DUF371 domain-containing protein from a Woesearchaeota archaeon: a 63-residue minibinder, edit by edit

The target is a DUF371 domain-containing protein from Candidatus Woesearchaeota archaeon.

Target sequence: MYTFTCRGHIGIKGLHATQLAFTKGAHLTAGDHILGIKATFEPEKVQQLLKGKSSVTVHVAIDSIKDTLTASINPGYRHKDEMVFRTGEFTADRILGTKASKGAKQISQELITAASNPESVIVVGLDFQ

Starting binder: QEEEGLSEKEIKIIRQALSIVKDEDPEDIFSIAKDLLRQNGIDPSRERLRKIVMEVLEELEKQ

Predicted starting complex, target first:
Amino acid sequence: MYTFTCRGHIGIKGLHATQLAFTKGAHLTAGDHILGIKATFEPEKVQQLLKGKSSVTVHVAIDSIKDTLTASINPGYRHKDEMVFRTGEFTADRILGTKASKGAKQISQELITAASNPESVIVVGLDFQ
Amino acid sequence: QEEEGLSEKEIKIIRQALSIVKDEDPEDIFSIAKDLLRQNGIDPSRERLRKIVMEVLEELEKQ
């Protein structure tokens, strides 16, 4: 499992029905789909790890609050700052997963509430299969 | 206050992340710590990784 961290932000609202994302960026002006900022993932490492894999399980945790989603891997994922999951089949360079089982709106409200706290540390695990 | 190339803030983030996963299997804890350290520019030897993880876990037990 490949693990990285994000931080919370007051703008994390969990409103997007079809997208969920993590960003390496430090600022959030519109965050309907963003679940964490200041993400520490290594894009080149993620690109290496996804090779030959067809699916990913995404584990998200803040303290004891946990949620998961699954997605089909976009083998064309390559982006310096963004990691996006979409419920649909559309692909772009920032999209790691398609046919995702959840967008941001389907993440548990307890986890979204915790992610809205800027002091929260969000632990993300990627299980490539 | 710092462990070779890490700021106090980065060390705090790593401690918080490990506190969240401290109840996982020991192999997962070491794998997670290795990933977090590498993401912060530290590629530790196996012995150094063990020392860092044990120090953090001992600190968490005092809380």
């Amino acid at each position: 499992m490949y693990t990285f961290t994000c931080r919370g932000h007051i703008g994390i609202k969990g409103l997007h029905a079809t997208q969920l994302a993590f960003t390496k960026g430090a600022h959030l002006t519109a965050g309907d789909h963003i679940l964490g900022i200041k993400a520490t993932f290594e894009p080149e490492k993620v690109q290496q790890l996804l090779k030959g894999k067809s699916s990913v399980t995404v584990h998200v945790a803040i303290d004891s609050i946990k949620d998961t989603l699954t997605a089909s891997i976009n083998p064309g994922y390559r982006h310096k700052d963004e990691m996006v999951f979409r419920t649909g089949e559309f692909t772009a360079d920032r999209i790691l997963g398609t046919k995702a089982s959840k967008g941001a709106k389907q993440i548990s409200q307890e986890l979204i509430t915790a992610a809205s706290n800027p002091e929260s540390v969000i632990v993300v695990g990627l299980d490539f299969q | 206050q710092e462990e070779e190339g890490l700021s106090e803030k980065e060390i705090k983030i790593i401690r918080q992340a490990l506190s969240i996963v401290k109840d996982e299997d020991p192999e997962d804890i070491f794998s997670i710590a290795k990933d977090l350290l590498r993401q912060n520019g530290i590629d530790p030897s196996r012995e150094r990784l063990r020392k860092i993880v044990m120090e953090v876990l001992e600190e968490l037990e005092k809380q």

Everything below, structures and outcomes alike, was computed from modelled interfaces and not measured in an experiment, so whether any of these designs really binds is unknown.

Trial 1 made three edits to the starting binder: I20Q/E24K/L36A. I20 is in helix 1, E24 in the loop after it, and L36 in helix 2. The model could not settle on how the starting binder sits against the target, so the old contacts of these residues are unknown. The triple variant is predicted to bind more weakly, and the starting binder stayed the best design so far. Its pose was just as unsettled, so no contact explains the drop. Two of the edits removed greasy surface, which may have hurt, but the three can't be separated.

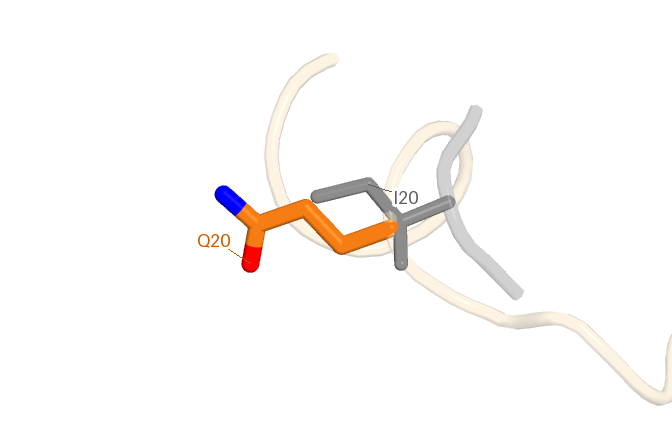
Close-up of I20Q, with the old side chain in gray and the new one in orange; no target residue (these would be blue) is close enough to be drawn. Only one of the repeated predictions is pictured each time, with dashes for its possible hydrogen bonds; the discussion ignores those that don't recur across predictions.

Trial 2 changed helix 2 alone, L36→R, again with no reliable picture of what L36 touched. This variant is also predicted to bind more weakly, and it was dropped. The pose remained unclear. A plausible reason is that a charged, bulky arginine is a poor stand-in for leucine if this face of the helix meets nonpolar surface.

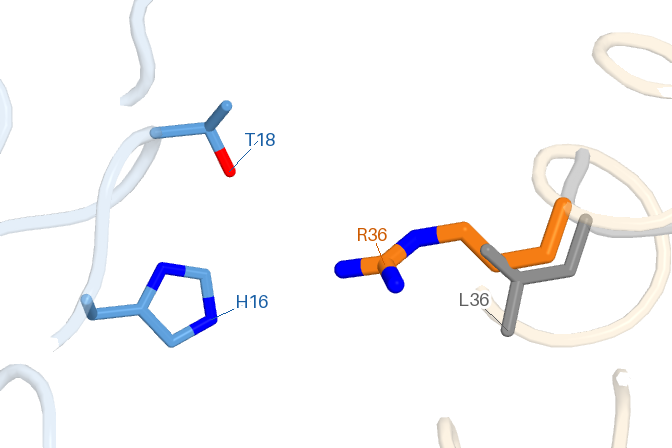
Close-up of L36→R, with the target's H16 and T18 drawn.

Trial 3 went back to helix 1 with I13→K, where the old contacts were equally unknown. The lysine variant is predicted to bind more weakly than the starting binder, which was kept. There was still no dependable pose. The swap trades a greasy side chain for a charged one, which would cost binding if position 13 faces the target's nonpolar side, but the model gives no contacts to check that against.

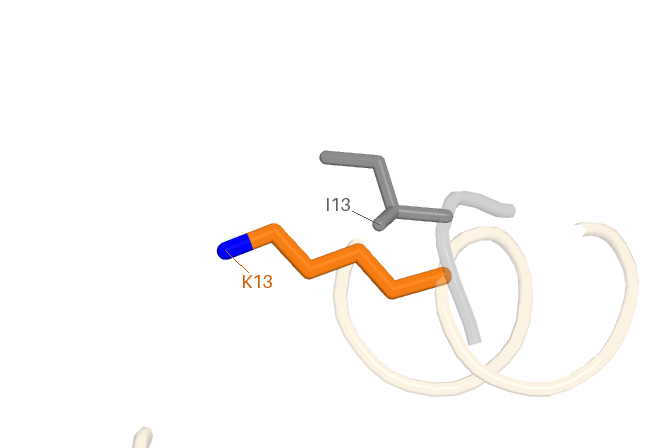
Close-up of I13→K; no target residue is close enough to be drawn.

Trial 4 made one edit near the middle of helix 1, Q16→S, with the glutamine's contacts unknown like the rest. This variant is predicted to bind far more tightly, and it became the best design so far. It also came with a pose the model was sure of. In it, S16 hydrogen-bonds to the backbone of the target's D63, a loop residue, and rests against V123 on a neighboring strand. Perhaps a small polar side chain fits this close contact better than a longer glutamine, though the old pose is too uncertain to prove it.

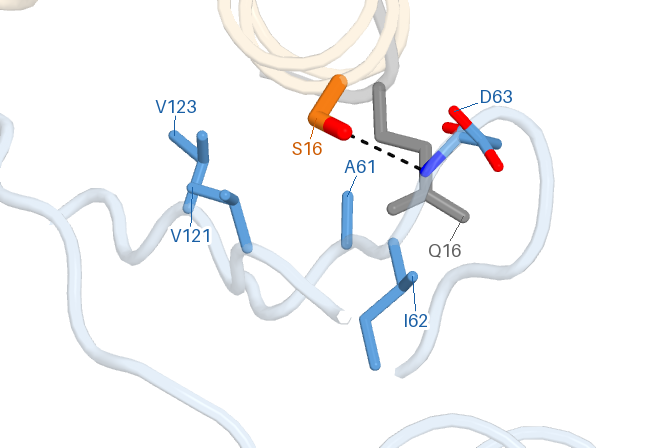
Close-up of Q16→S, with the target's A61, I62, D63, V121 and V123 drawn.

Trial 5 edited the next residue along, A17→P. In the best design so far, A17 only grazed the target's V123. The proline variant is predicted to bind far more weakly and was not kept. The confident pose disappeared too. So little contact was at stake that the likelier cause is the helix itself: proline fits poorly in the middle of one.

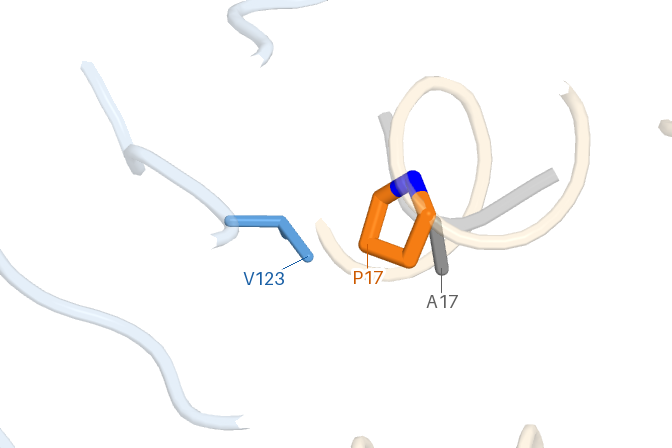
Close-up of A17→P, with the target's V123 drawn.

Trial 6 moved to helix 2 with I32→R. The isoleucine lay against T3, on the target's first strand. With arginine there, the design is predicted to bind more weakly, so I32 stayed. The new contacts don't explain that: R32 still lay against T3 and added hydrogen bonds to T3 and to the backbone of M1. Elsewhere, the binder's Q39 lost its packing against F4 while S16 gained some against A61. The lost F4 contact may matter, but that is a guess.

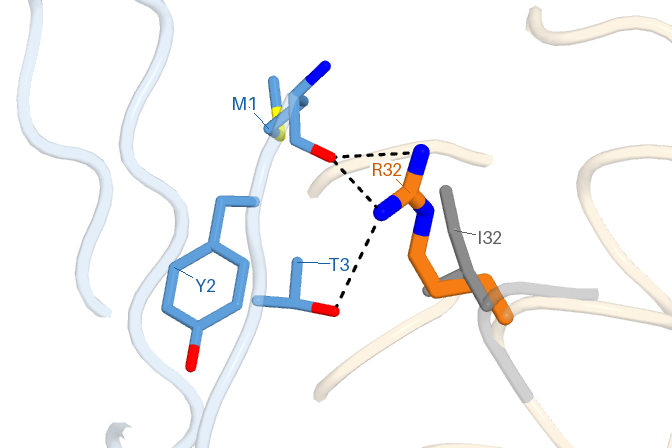
Close-up of I32→R, with the target's M1, Y2 and T3 drawn.

Trial 7 tested S19→A in helix 1. S19 made two kinds of hydrogen bond: its side chain reached the backbone of the target's D63, and its own backbone bonded to K66. Removing the side-chain hydroxyl left predicted binding about the same, and the edit was not carried forward. A19 lost the bond to D63 but kept the backbone one to K66. The side-chain bond seems to be worth little here, possibly because S16 also bonds to D63's backbone.

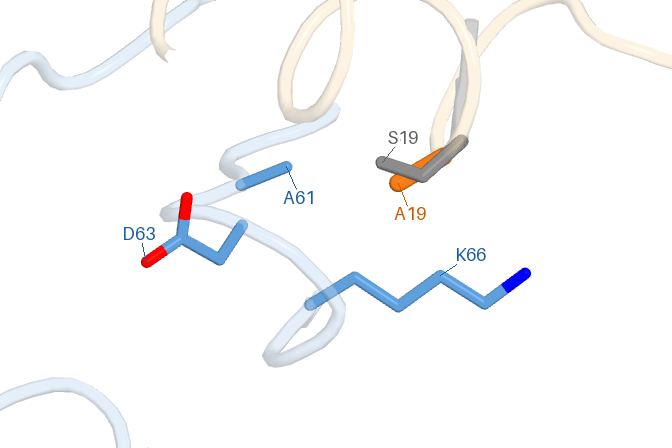
Close-up of S19→A, with the target's A61, D63 and K66 drawn.

Trial 8 combined R15L/A17S/L36I. R15 held a salt bridge with the target's D63, A17 brushed V123, and L36 packed against T3 and F4. Together the edits are predicted to make binding far weaker, and the best design so far was unchanged. The model lost its clear pose, so there are no new contacts to read. Leucine can't form a salt bridge, which may be part of the problem, but nothing here separates the three edits.

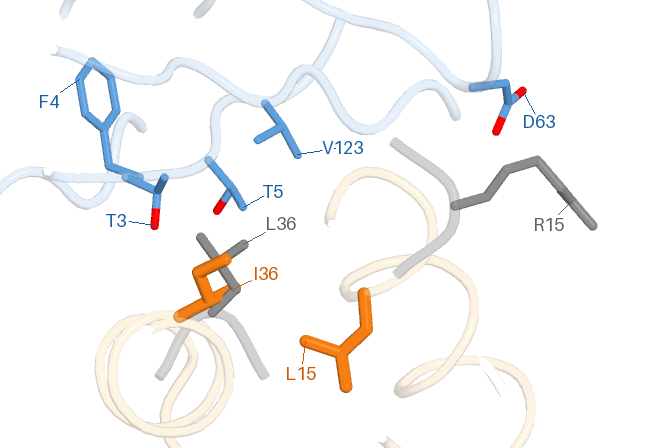
Close-up of R15→L and L36→I, with the target's T3, F4, T5, D63 and V123 drawn.

Trial 9 was another triple: R15A/A17Y/E24K. It replaced the same salt-bridging arginine, the same small alanine beside V123, and a loop glutamate that just reached M1. This variant too is predicted to bind far more weakly, and it was set aside. A15 kept only a trace of contact with D63, Y17 landed on T3, and K24 touched nothing steadily. Meanwhile the binder's I20 lost its packing against A61 and V123. One reading is that a bulky tyrosine at 17 shifted the helix, but the lost salt bridge could be just as much to blame.

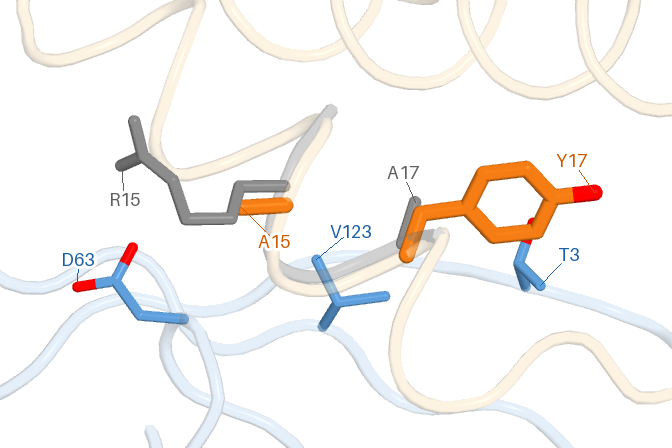
Close-up of R15→A and A17→Y, with the target's T3, D63 and V123 drawn.

Trial 10 isolated position 36 with L36→A, now that its leucine was seen packing against the target's T3 and F4. The shorter side chain is predicted to bind more weakly, and L36 was retained. A36 reached only the edge of T5. The binder's Q39 also lost its contact with F4 and moved its hydrogen bond from the backbone of T3 to that of T5. Alanine is probably too small to fill the space leucine occupied.

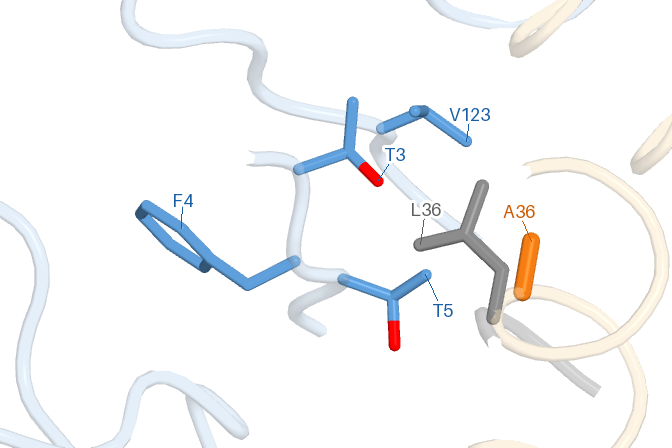
Close-up of L36→A, with the target's T3, F4, T5 and V123 drawn.

Trial 11 edited the early part of helix 1, K9→F. The lysine had no lasting contact with the target. The phenylalanine variant is predicted to bind more tightly, and it became the best design so far, carrying both S16 and F9. F9 packed against R7 and V121, which sit on two of the target's strands. S16 added a hydrogen bond to the backbone of V121 and A17 settled onto V123, although I13 let go of V121. The likely gain is a large aromatic surface where the lysine had contributed nothing.

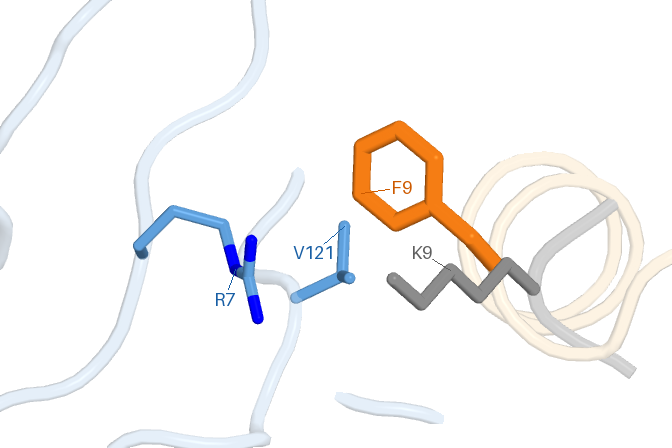
Close-up of K9→F, with the target's R7 and V121 drawn.

Trial 12 tried N40→G near the end of helix 2, where the asparagine hydrogen-bonded to the target's T5. Without it, the design is predicted to bind far more weakly, and N40 was kept. G40 made no lasting contact. In helix 1, S16 lost its bond to V121's backbone and A17 its packing on V123. Glycine has no side chain with which to replace the bond to T5, which probably accounts for at least part of the loss.

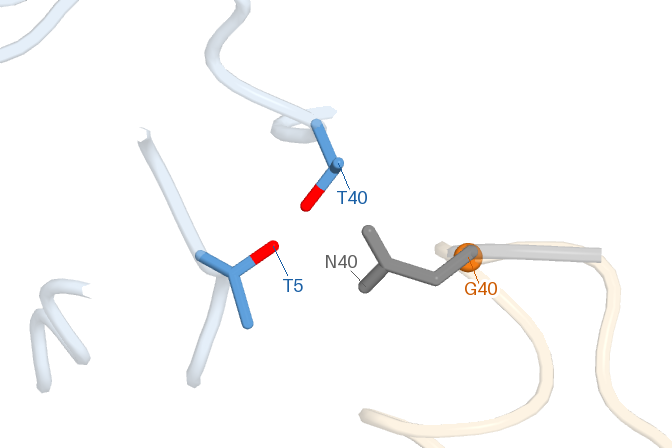
Close-up of N40→G, with the target's T5 and T40 drawn.

Trial 13 returned to position 20, this time with I20→R alone. The isoleucine sat among M1, H59, A61 and V123 of the target, one of the broadest contacts in the interface. The arginine variant is predicted to bind far more weakly and went no further. The pose was no longer clear. A long, charged side chain is likely a bad match for these mostly nonpolar surroundings.

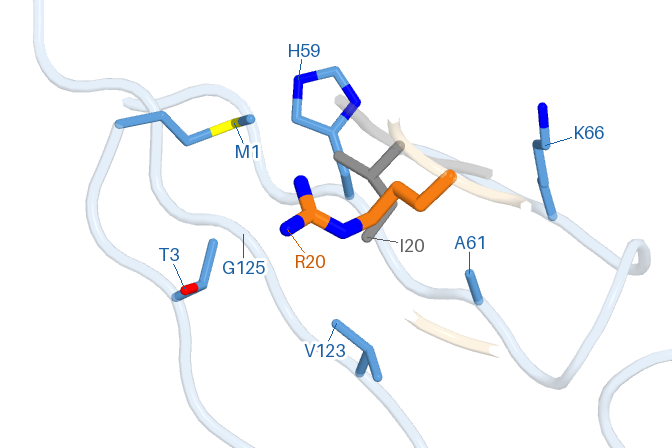
Close-up of I20→R, with the target's M1, T3, H59, A61, K66, V123 and G125 drawn.

Trial 14 placed the opposite charge at position 32, I32→E, where the isoleucine again rested on T3. Predicted binding came out level with the best design so far, which was left as it was. E32 only skimmed M1 and T3. Losing that greasy contact seems to cost little, which suggests I32 was contributing little through it.

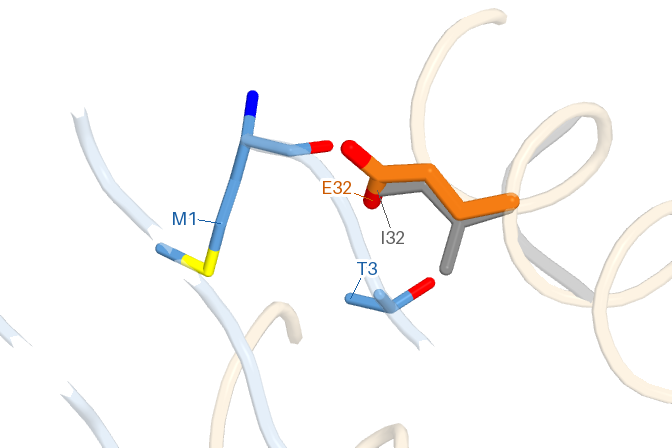
Close-up of I32→E, with the target's M1 and T3 drawn.

Trial 15 joined K12Q/S16V/E24I. K12 hydrogen-bonded to the backbone of the target's E119 and packed on V121; S16 bonded to the backbones of D63 and V121 while touching I62 and V123; E24 just met M1. The combination is predicted to bind far more weakly and was rejected. Q12 bonded to D63 instead, V16 packed on A61 and V123, and I24 gained M1 and H59. Nearby, R15 lost its salt bridge with D63. Valine can't make the hydrogen bonds serine made, a plausible cost, though the edits came as a set.

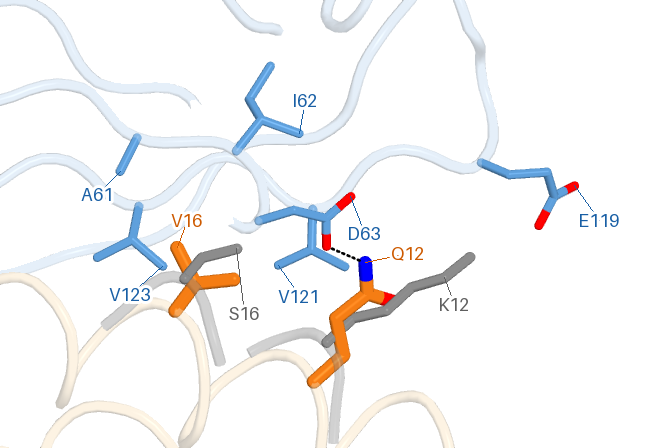
Close-up of K12→Q and S16→V, with the target's A61, I62, D63, E119, V121 and V123 drawn.

Trial 16 made a milder change at position 36, L36→V, with the leucine still on T3 and F4. Even so, the variant is predicted to bind far more weakly, and the leucine remained. V36 met T3 and T5 but not F4, and S16 and A17 in helix 1 lost contacts as well. Valine is still greasy but shorter, so reach toward F4 may be what it lacks.

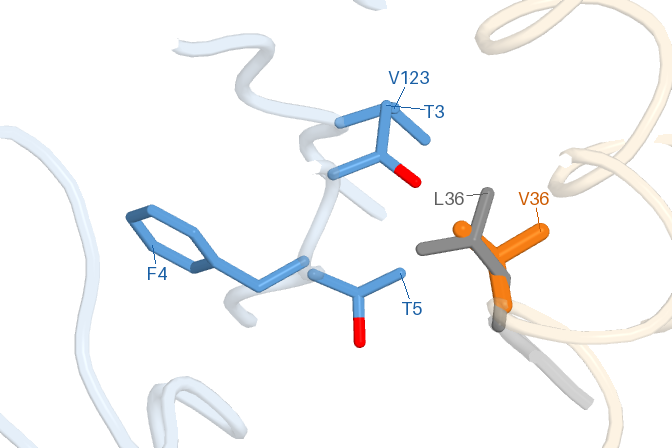
Close-up of L36→V, with the target's T3, F4, T5 and V123 drawn.

Trial 17 repeated A17→P, now with F9 in place and A17 packed more firmly on V123. Again the proline variant is predicted to bind far more weakly, and A17 stayed. The clear pose vanished as before. The same explanation fits: proline probably disturbs the helix that carries much of the interface.

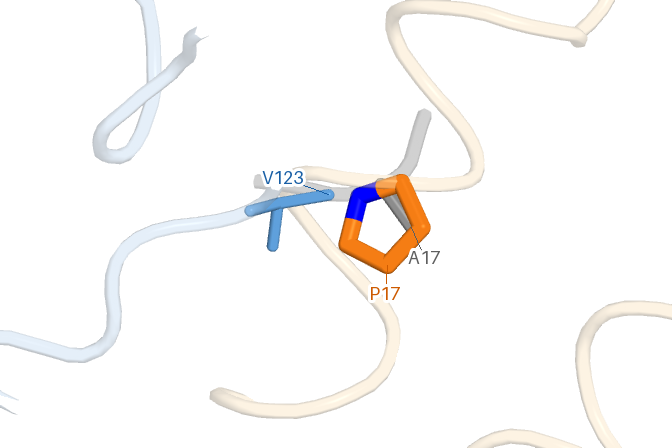
Close-up of A17→P in the design carrying F9, with the target's V123 drawn.

Trial 18 combined A17M/S19A/I32R. A17 packed on V123, S19 bonded to D63's backbone and to K66, and I32 rested on T3. The trio is predicted to bind more tightly, and all three edits were carried forward. M17 only grazed V123, and A19 kept its backbone bond to K66. R32 packed on T3 and hydrogen-bonded to T3 and to the backbone of M1, while I13 regained V121. Those polar contacts from R32 may help, but the same arginine alone looked worse in trial 6, so the credit can't be assigned.

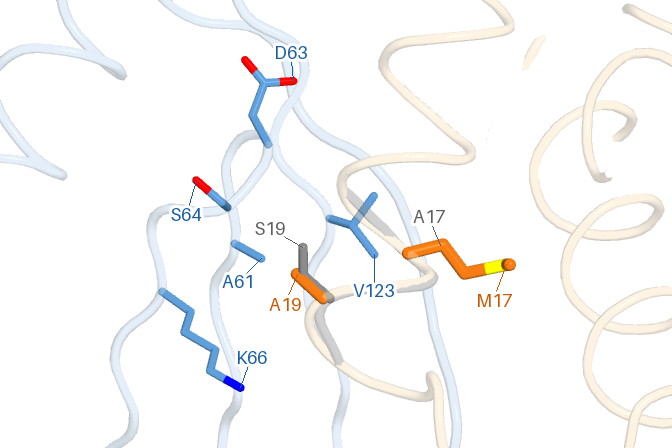
Close-up of A17→M and S19→A, with the target's A61, D63, S64, K66 and V123 drawn.

Trial 19 changed the new methionine, M17→I, when it was only skimming V123. The isoleucine variant is predicted to bind far more weakly, so M17 stayed. I17 had no steady contact, yet S16, V21 and L36 each picked up a new one, on A61, M1 and V123 respectively. The contacts don't explain so large a drop.

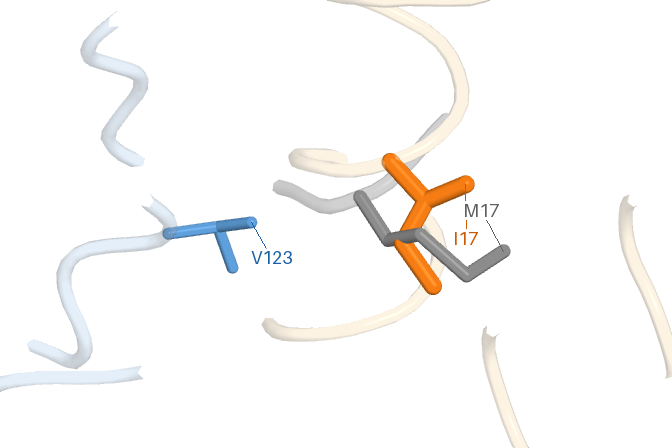
Close-up of M17→I, with the target's V123 drawn.

The overall best is therefore the design from trial 18. It differs from the starting binder by K9F/Q16S/A17M/S19A/I32R and is predicted to bind far more tightly than it.

Final binder: QEEEGLSEFEIKIIRSMLAIVKDEDPEDIFSRAKDLLRQNGIDPSRERLRKIVMEVLEELEKQ

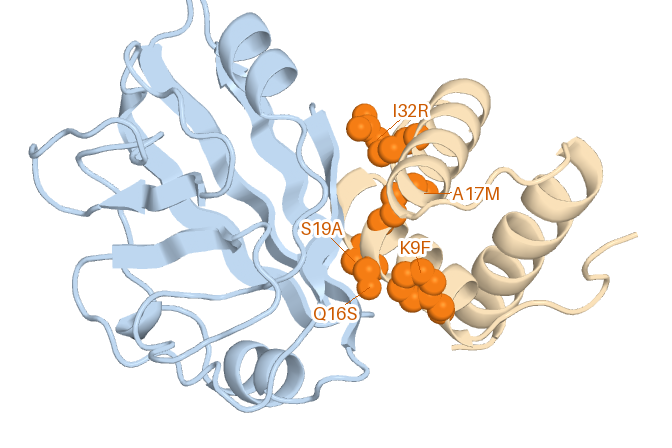
The whole final complex, with the target in pale blue, the binder in pale orange, and the side chains that differ from the start as orange spheres.

What do the predictions favor against this target? Mainly a helix 1 with a greasy face and a few well-placed polar groups. Position 20 wants a nonpolar side chain among M1, H59, A61 and V123; arginine there looked very costly. Position 9 gains from an aromatic on R7 and V121. Position 16 favors a small polar residue that can bond to D63's backbone; serine beat glutamine clearly, while valine was tried only alongside other edits. R15 pairs with D63, and both variants lacking it did badly, but always in company. Position 17 should avoid proline, and isoleucine did poorly in place of methionine.

In helix 2, position 36 wants leucine, since arginine, alanine and valine each looked worse alone. Position 40 wants a side chain that can hydrogen-bond to T5, as asparagine does and glycine can't. Q39, never edited, bonds to T3 and T40 and packs on F4, so it seems sensible to keep. Position 32 is more forgiving: glutamate changed little, and arginine's value appeared to depend on the rest of the design. The hydroxyl at position 19 seems dispensable.